Researcher: The target is a DUF6985 domain-containing protein from Eubacteriales: MSKEKFLIWGRAFELNVQYDCYEDEDILPAQKVAFAFFKGEADHILNSDQEIKKYCLENNGAEIGEVIDNIFKYVIPVSIFVKRDEKKHVVAVMCNYKFDIEHGIALLFVNEKLVQIGSQDIVS

The starting design is a 66-residue minibinder: QDEDIDEDQQELYMMLWDLYDEAEEQQNQQQGQGNSESQQLIINLFKYYQRLVWSRWQERIRRRRQ

Where do they meet?

Modeller: The binder's two helices lie across the target's strands, around I76, V78 and M94, and reach a target loop carrying K98, I101 and E102. All structures and outcomes here are computed predictions, untested by experiment.

Researcher: Does D18Q/V53Y help or hurt binding?

Modeller: It is predicted to hurt. Binder D18 forms a salt bridge with target K98, and binder V53 rests against target I101. Lost charge pairing or crowding by tyrosine could be responsible, but the variant has no reliable pose to inspect. The starting design remains the incumbent, our best so far.

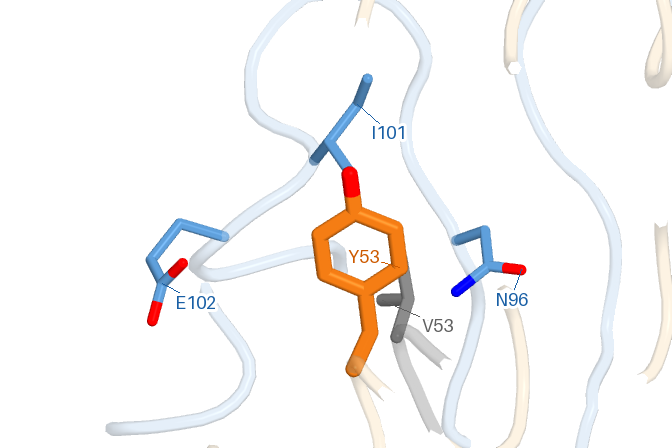
Binder swap V53Y near target N96, I101 and E102, with the old side chain gray, the new one orange and target residues blue. The close-ups each come from a single predicted structure, whose polar contacts are dashed; some don't hold up in repeat predictions, and the text doesn't count them.

Researcher: Does V53I/W54Y make a better or worse binder?

Modeller: A better one, as modelled, and it becomes the incumbent. On helix 2, I53 keeps the contact with target I101. Y54 still meets target V78, adds S79 and hydrogen-bonds to N16 and Q18. Those additions may outweigh the salt bridge lost between binder E24 and target R11, though neither swap is tried alone.

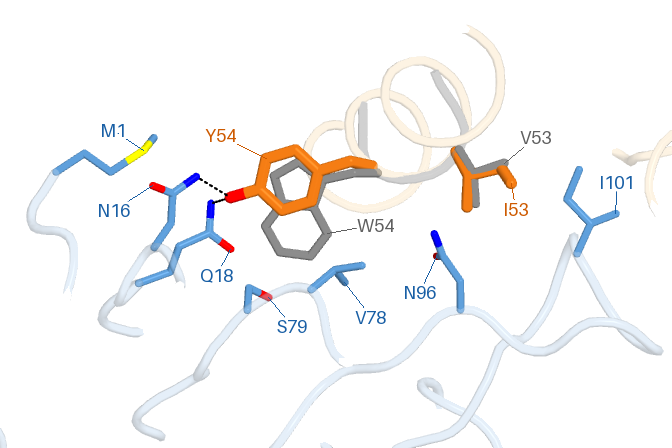
W54Y and V53I near target N16, Q18, V78, S79 and I101.

Researcher: True or false: D4E/I5Q/Y13E/Q58M binds less well than the incumbent.

Modeller: True, predicted binding is far weaker. Binder D4, I5 and Y13 lie against the target's K98–E102 loop, while binder Q58 only grazes the surface. No dependable pose emerges, but making positions 5 and 13 more polar plausibly removes cover from target I101.

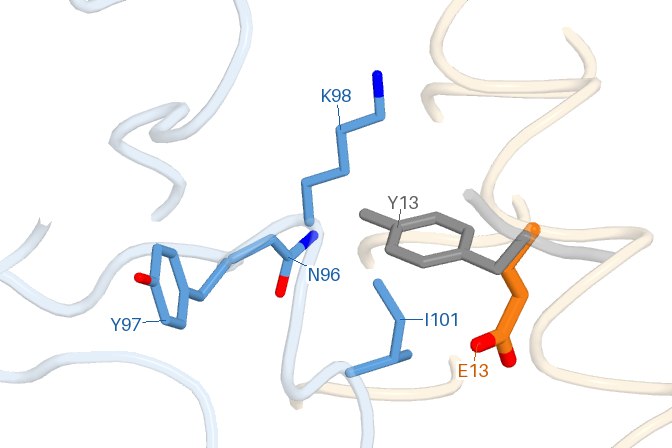
Y13E near target N96, Y97, K98 and I101.

Researcher: Tell me if Y13F/W57F/Q58L compromises binding.

Modeller: No, it strengthens predicted binding, and all three swaps carry forward. Binder F13 keeps target I101 and trades K98 for N96. F57 keeps target M94 and Q120 and trades F81 for V123, while L58 settles against target Q18. Elsewhere, binder D4 and I5 lose their packing, but Y20 reaches target I76 and D21 engages target R11 and N70. The gain may reflect a broader reseating.

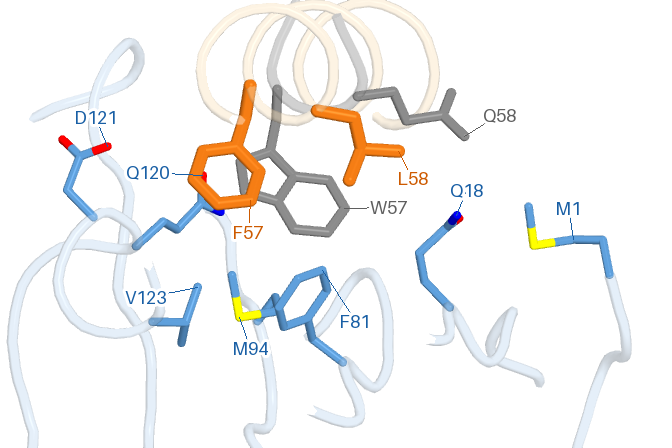
W57F and Q58L near target Q18, F81, M94, Q120 and V123.

Researcher: Does Q10K/D21E hurt or help?

Modeller: It helps in the prediction, giving a new incumbent. On helix 1, Q10 only brushes target I101, whereas K10 leans on it and forms a salt bridge with target E102. E21 retains the aspartate's contacts with target R11, N70 and F72. The new charge pair is one explanation, but glutamate's longer reach could also contribute.

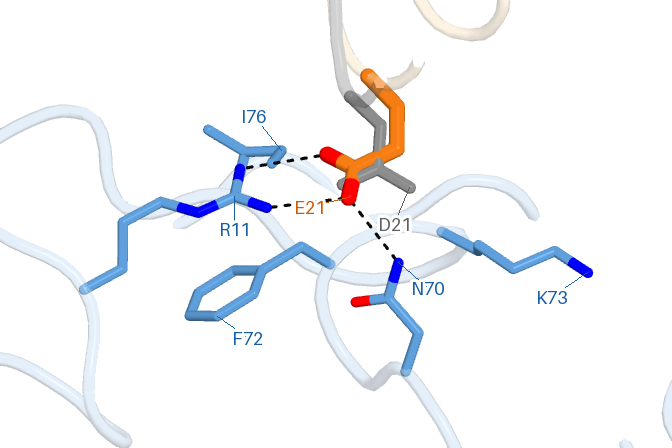
D21E near target R11, N70 and F72.

Researcher: Is the binder better or worse with F13N/E25H?

Modeller: Far worse, by prediction. Binder N13 keeps target I101 but loses the ring's contact with N96, and H25 gives up a faint touch on target N70. Binder K10 and W17 also leave target I101. Despite new contacts elsewhere, a small polar side chain may be unable to support this cluster.

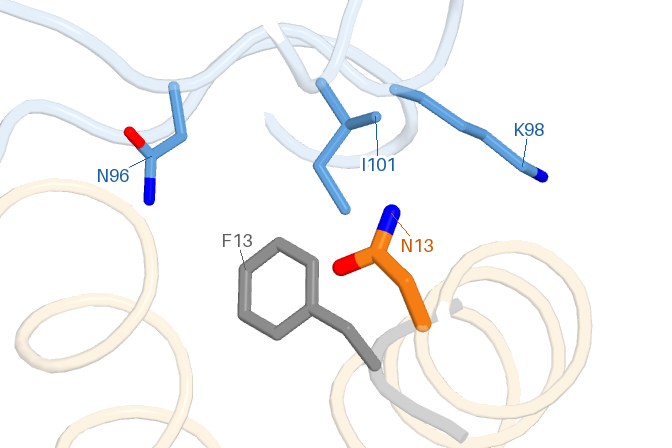
F13N near target N96, K98 and I101.

Researcher: True or false: I5L/Y54F falls short of the incumbent.

Modeller: False, it is expected to bind about as well, and the incumbent stays. L5 preserves a backbone hydrogen bond to target E102. F54 loses the hydrogen bond to target Q18 but still covers V78, S79 and M94, suggesting that the ring matters more than its hydroxyl.

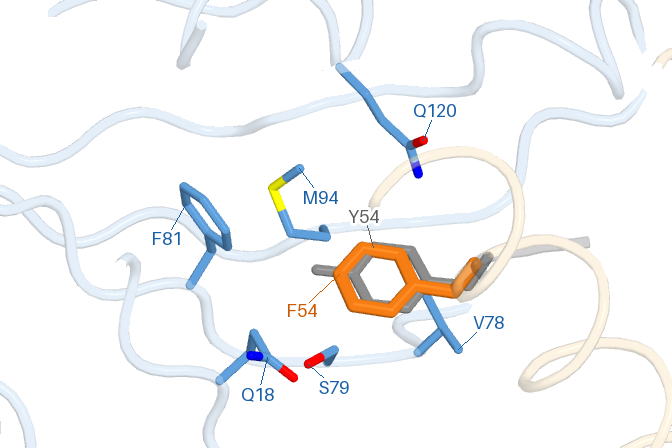
Y54F near target Q18, V78, S79 and M94.

Researcher: Does E3R/D4R/W17Q/F46I compromise binding?

Modeller: Yes, severely in the prediction, leaving no trustworthy pose. Binder W17 spans target K73 to I76, N96 to K98 and I101, and hydrogen-bonds to the F72 backbone. Glutamine could hardly fill that space. Binder F46, which meets target I76, also loses its ring. E3 has no steady partner, and any relief of repulsion between binder D4 and target E102 is insufficient.

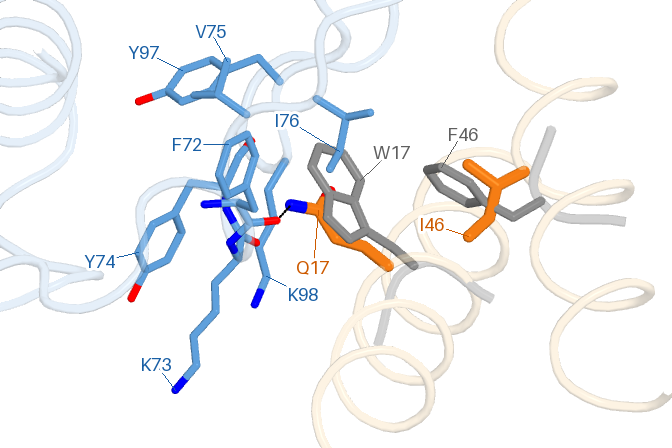
W17Q and F46I near target F72, K73, I76 and K98.

Researcher: Say whether K10Y/E21D/Y54M hurts or helps.

Modeller: It hurts modelled binding. Y10 cannot form the salt bridge with target E102, the shorter D21 keeps its polar partners but leaves target F72, and M54 loses target Q18 and S79. Any of these losses could contribute.

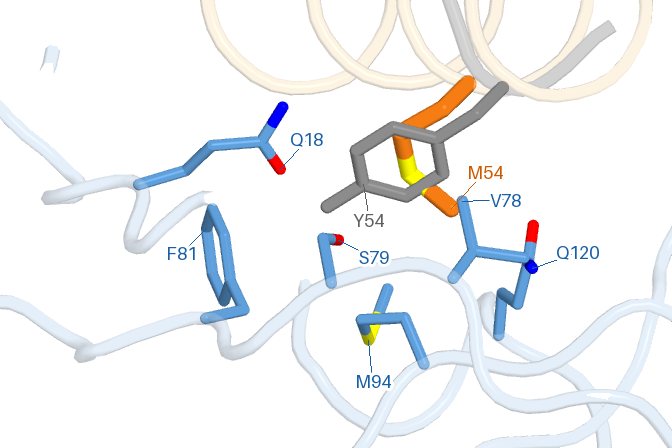
Y54M near target Q18, V78, S79 and M94.

Researcher: Does D4P/I5L/Y54F/I61L give a better or worse binder?

Modeller: A better one, as predicted, and it takes over as incumbent. P4 removes a negative charge beside target E102, and L61 keeps the contacts with target F81 and S124. L5 retains its backbone bond and F54 its packing. Since I5L/Y54F alone is neutral, the gain probably involves D4P or I61L, perhaps through reduced repulsion.

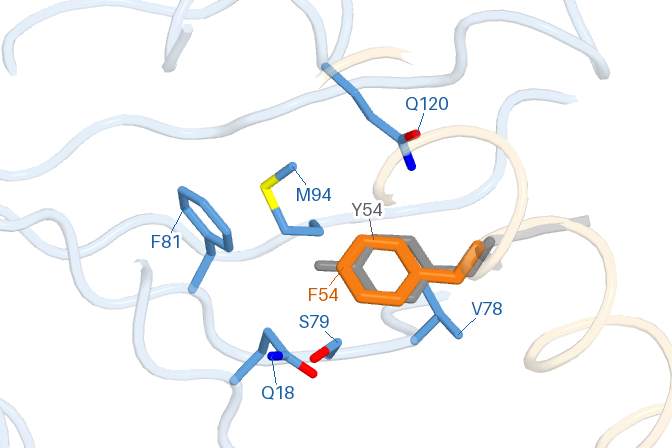
Y54F beside target V78, S79, F81 and M94.

Researcher: True or false: with F54Y/L58A, the binder no longer binds as well.

Modeller: True, computed binding is weaker. Y54 regains the hydrogen bond to target Q18, but A58 scarcely reaches that residue. Tyrosine and phenylalanine look comparable at 54 in the I5L/Y54F trial, so losing leucine's packing is the likelier cause.

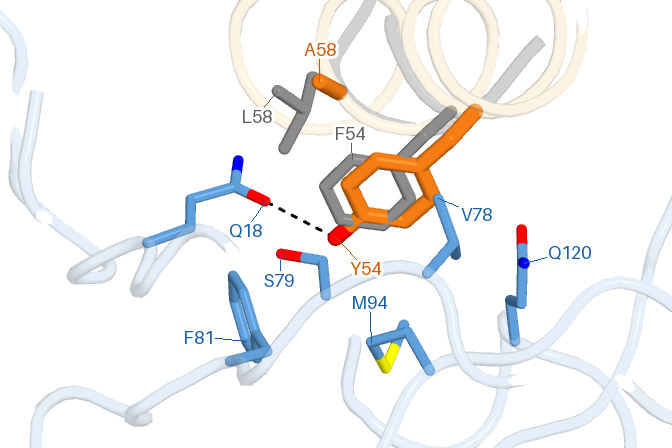
F54Y and L58A near target Q18, V78, S79 and M94.

Researcher: Tell me if F13A/Y20Q/E21L/R62Q compromises binding.

Modeller: Yes, predicted binding falls sharply, and the binder's placement becomes uncertain. Helix 1 loses the rings that meet target N96, I101 and I76, along with the carboxylate that pairs with target R11. Binder R62 merely skims target E23, so the other swaps are the stronger suspects.

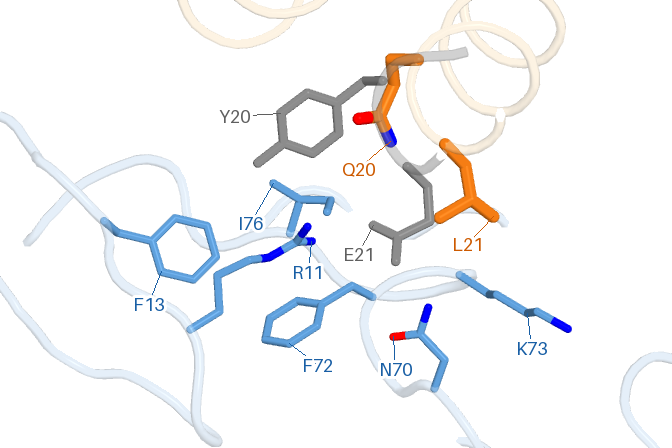
E21L and Y20Q near target R11, N70, F72 and I76.

Researcher: Does E24M/R51S help or hurt?

Modeller: Neither, by prediction, so the incumbent stands. M24 lies against target R11 as the glutamate does, and S51 gives up only glancing contacts with target N16 and V78. Neither original charge appears essential.

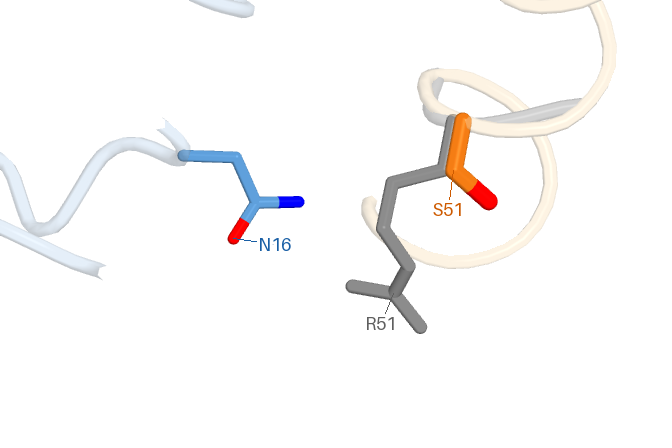
R51S near target N16.

Researcher: Is R56H/F57R a better or worse binder?

Modeller: A much worse one, as modelled. H56 loses the salt bridge to target E102. R57 gains hydrogen bonds to target C95, N96 and Q120 but abandons the hydrophobic F81, M94 and V123. The new polar contacts apparently cannot repay the combined losses.

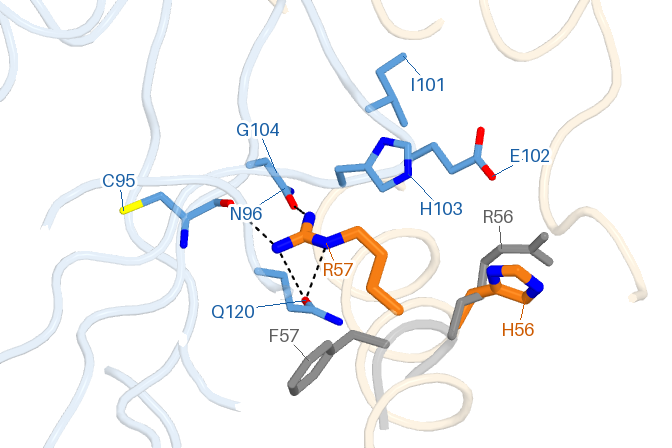
F57R and R56H near target C95, N96, E102 and Q120.

Researcher: True or false: W17Y/R64M binds less well than the incumbent.

Modeller: True, far less well in the prediction. Y17 adds hydrogen bonds to the target backbone at Y74 and V75, but no longer reaches target N96 to K98 or I101. M64 loses a salt bridge to target D121 and a hydrogen bond to S124. Both tryptophan's breadth and arginine's charge may matter.

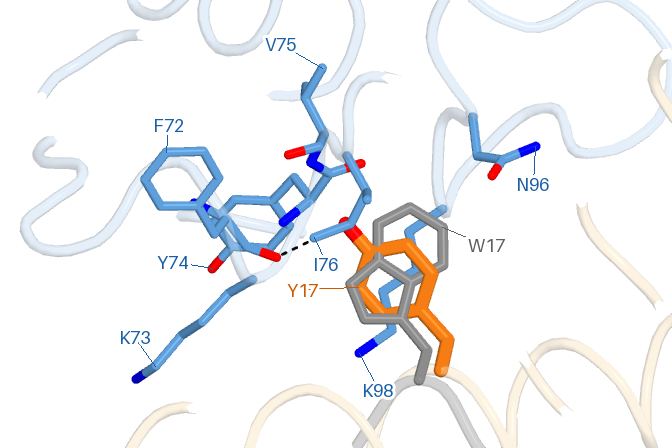
W17Y near target F72, Y74, V75, N96 and K98.

Researcher: Does E21S/E25Q compromise binding?

Modeller: Yes, it is expected to weaken it. The short, neutral S21 loses target R11 and N70 and hardly reaches F72, while Q25 also lets go of target N70. This end of helix 1 seems to benefit from its acidic side chains.

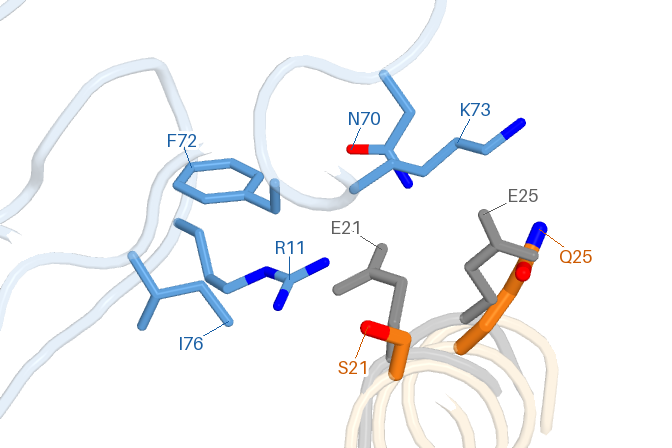
E21S and E25Q near target R11, N70 and F72.

Researcher: Which design is best overall?

Modeller: The one carrying D4P/I5L/Q10K/Y13F/D21E/V53I/W54F/W57F/Q58L/I61L. It has a confidently modelled interface and is predicted to bind far better than the start: QDEPLDEDQKELFMMLWDLYEEAEEQQNQQQGQGNSESQQLIINLFKYYQRLIFSRFLERLRRRRQ

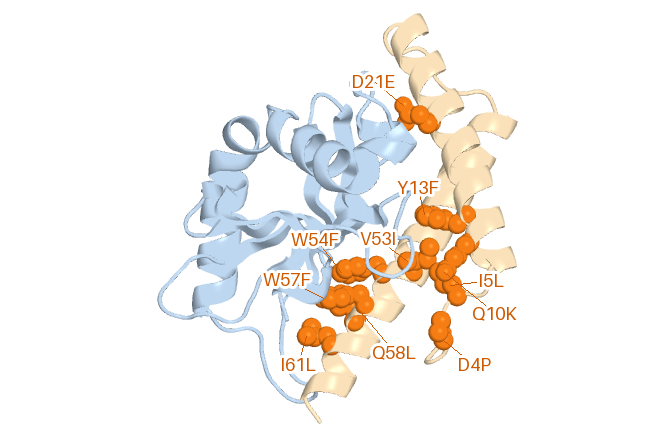
The final complex, with the target pale blue, the binder pale orange and side chains that differ from the start as orange spheres.

Researcher: What does this target want from a binder?

Modeller: The predictions favor an aromatic core with complementary charges around it, though grouped swaps leave individual roles inferred. On helix 1, they favor tryptophan at 17 to span the target's K73–I76 and N96–K98 stretches, phenylalanine at 13 against target I101, and tyrosine at 20 against target I76. On helix 2, they favor phenylalanine or tyrosine at 54 over target V78, phenylalanine at 57 on target F81, M94 and V123, and leucines at 58 and 61.

Around that core, binder acids at 18 and 21 suit target K98 and R11, while arginines at 56 and 64 suit target E102 and D121. The predictions discourage small or polar replacements for the core rings, even where they add hydrogen bonds, and the removal of those salt bridges.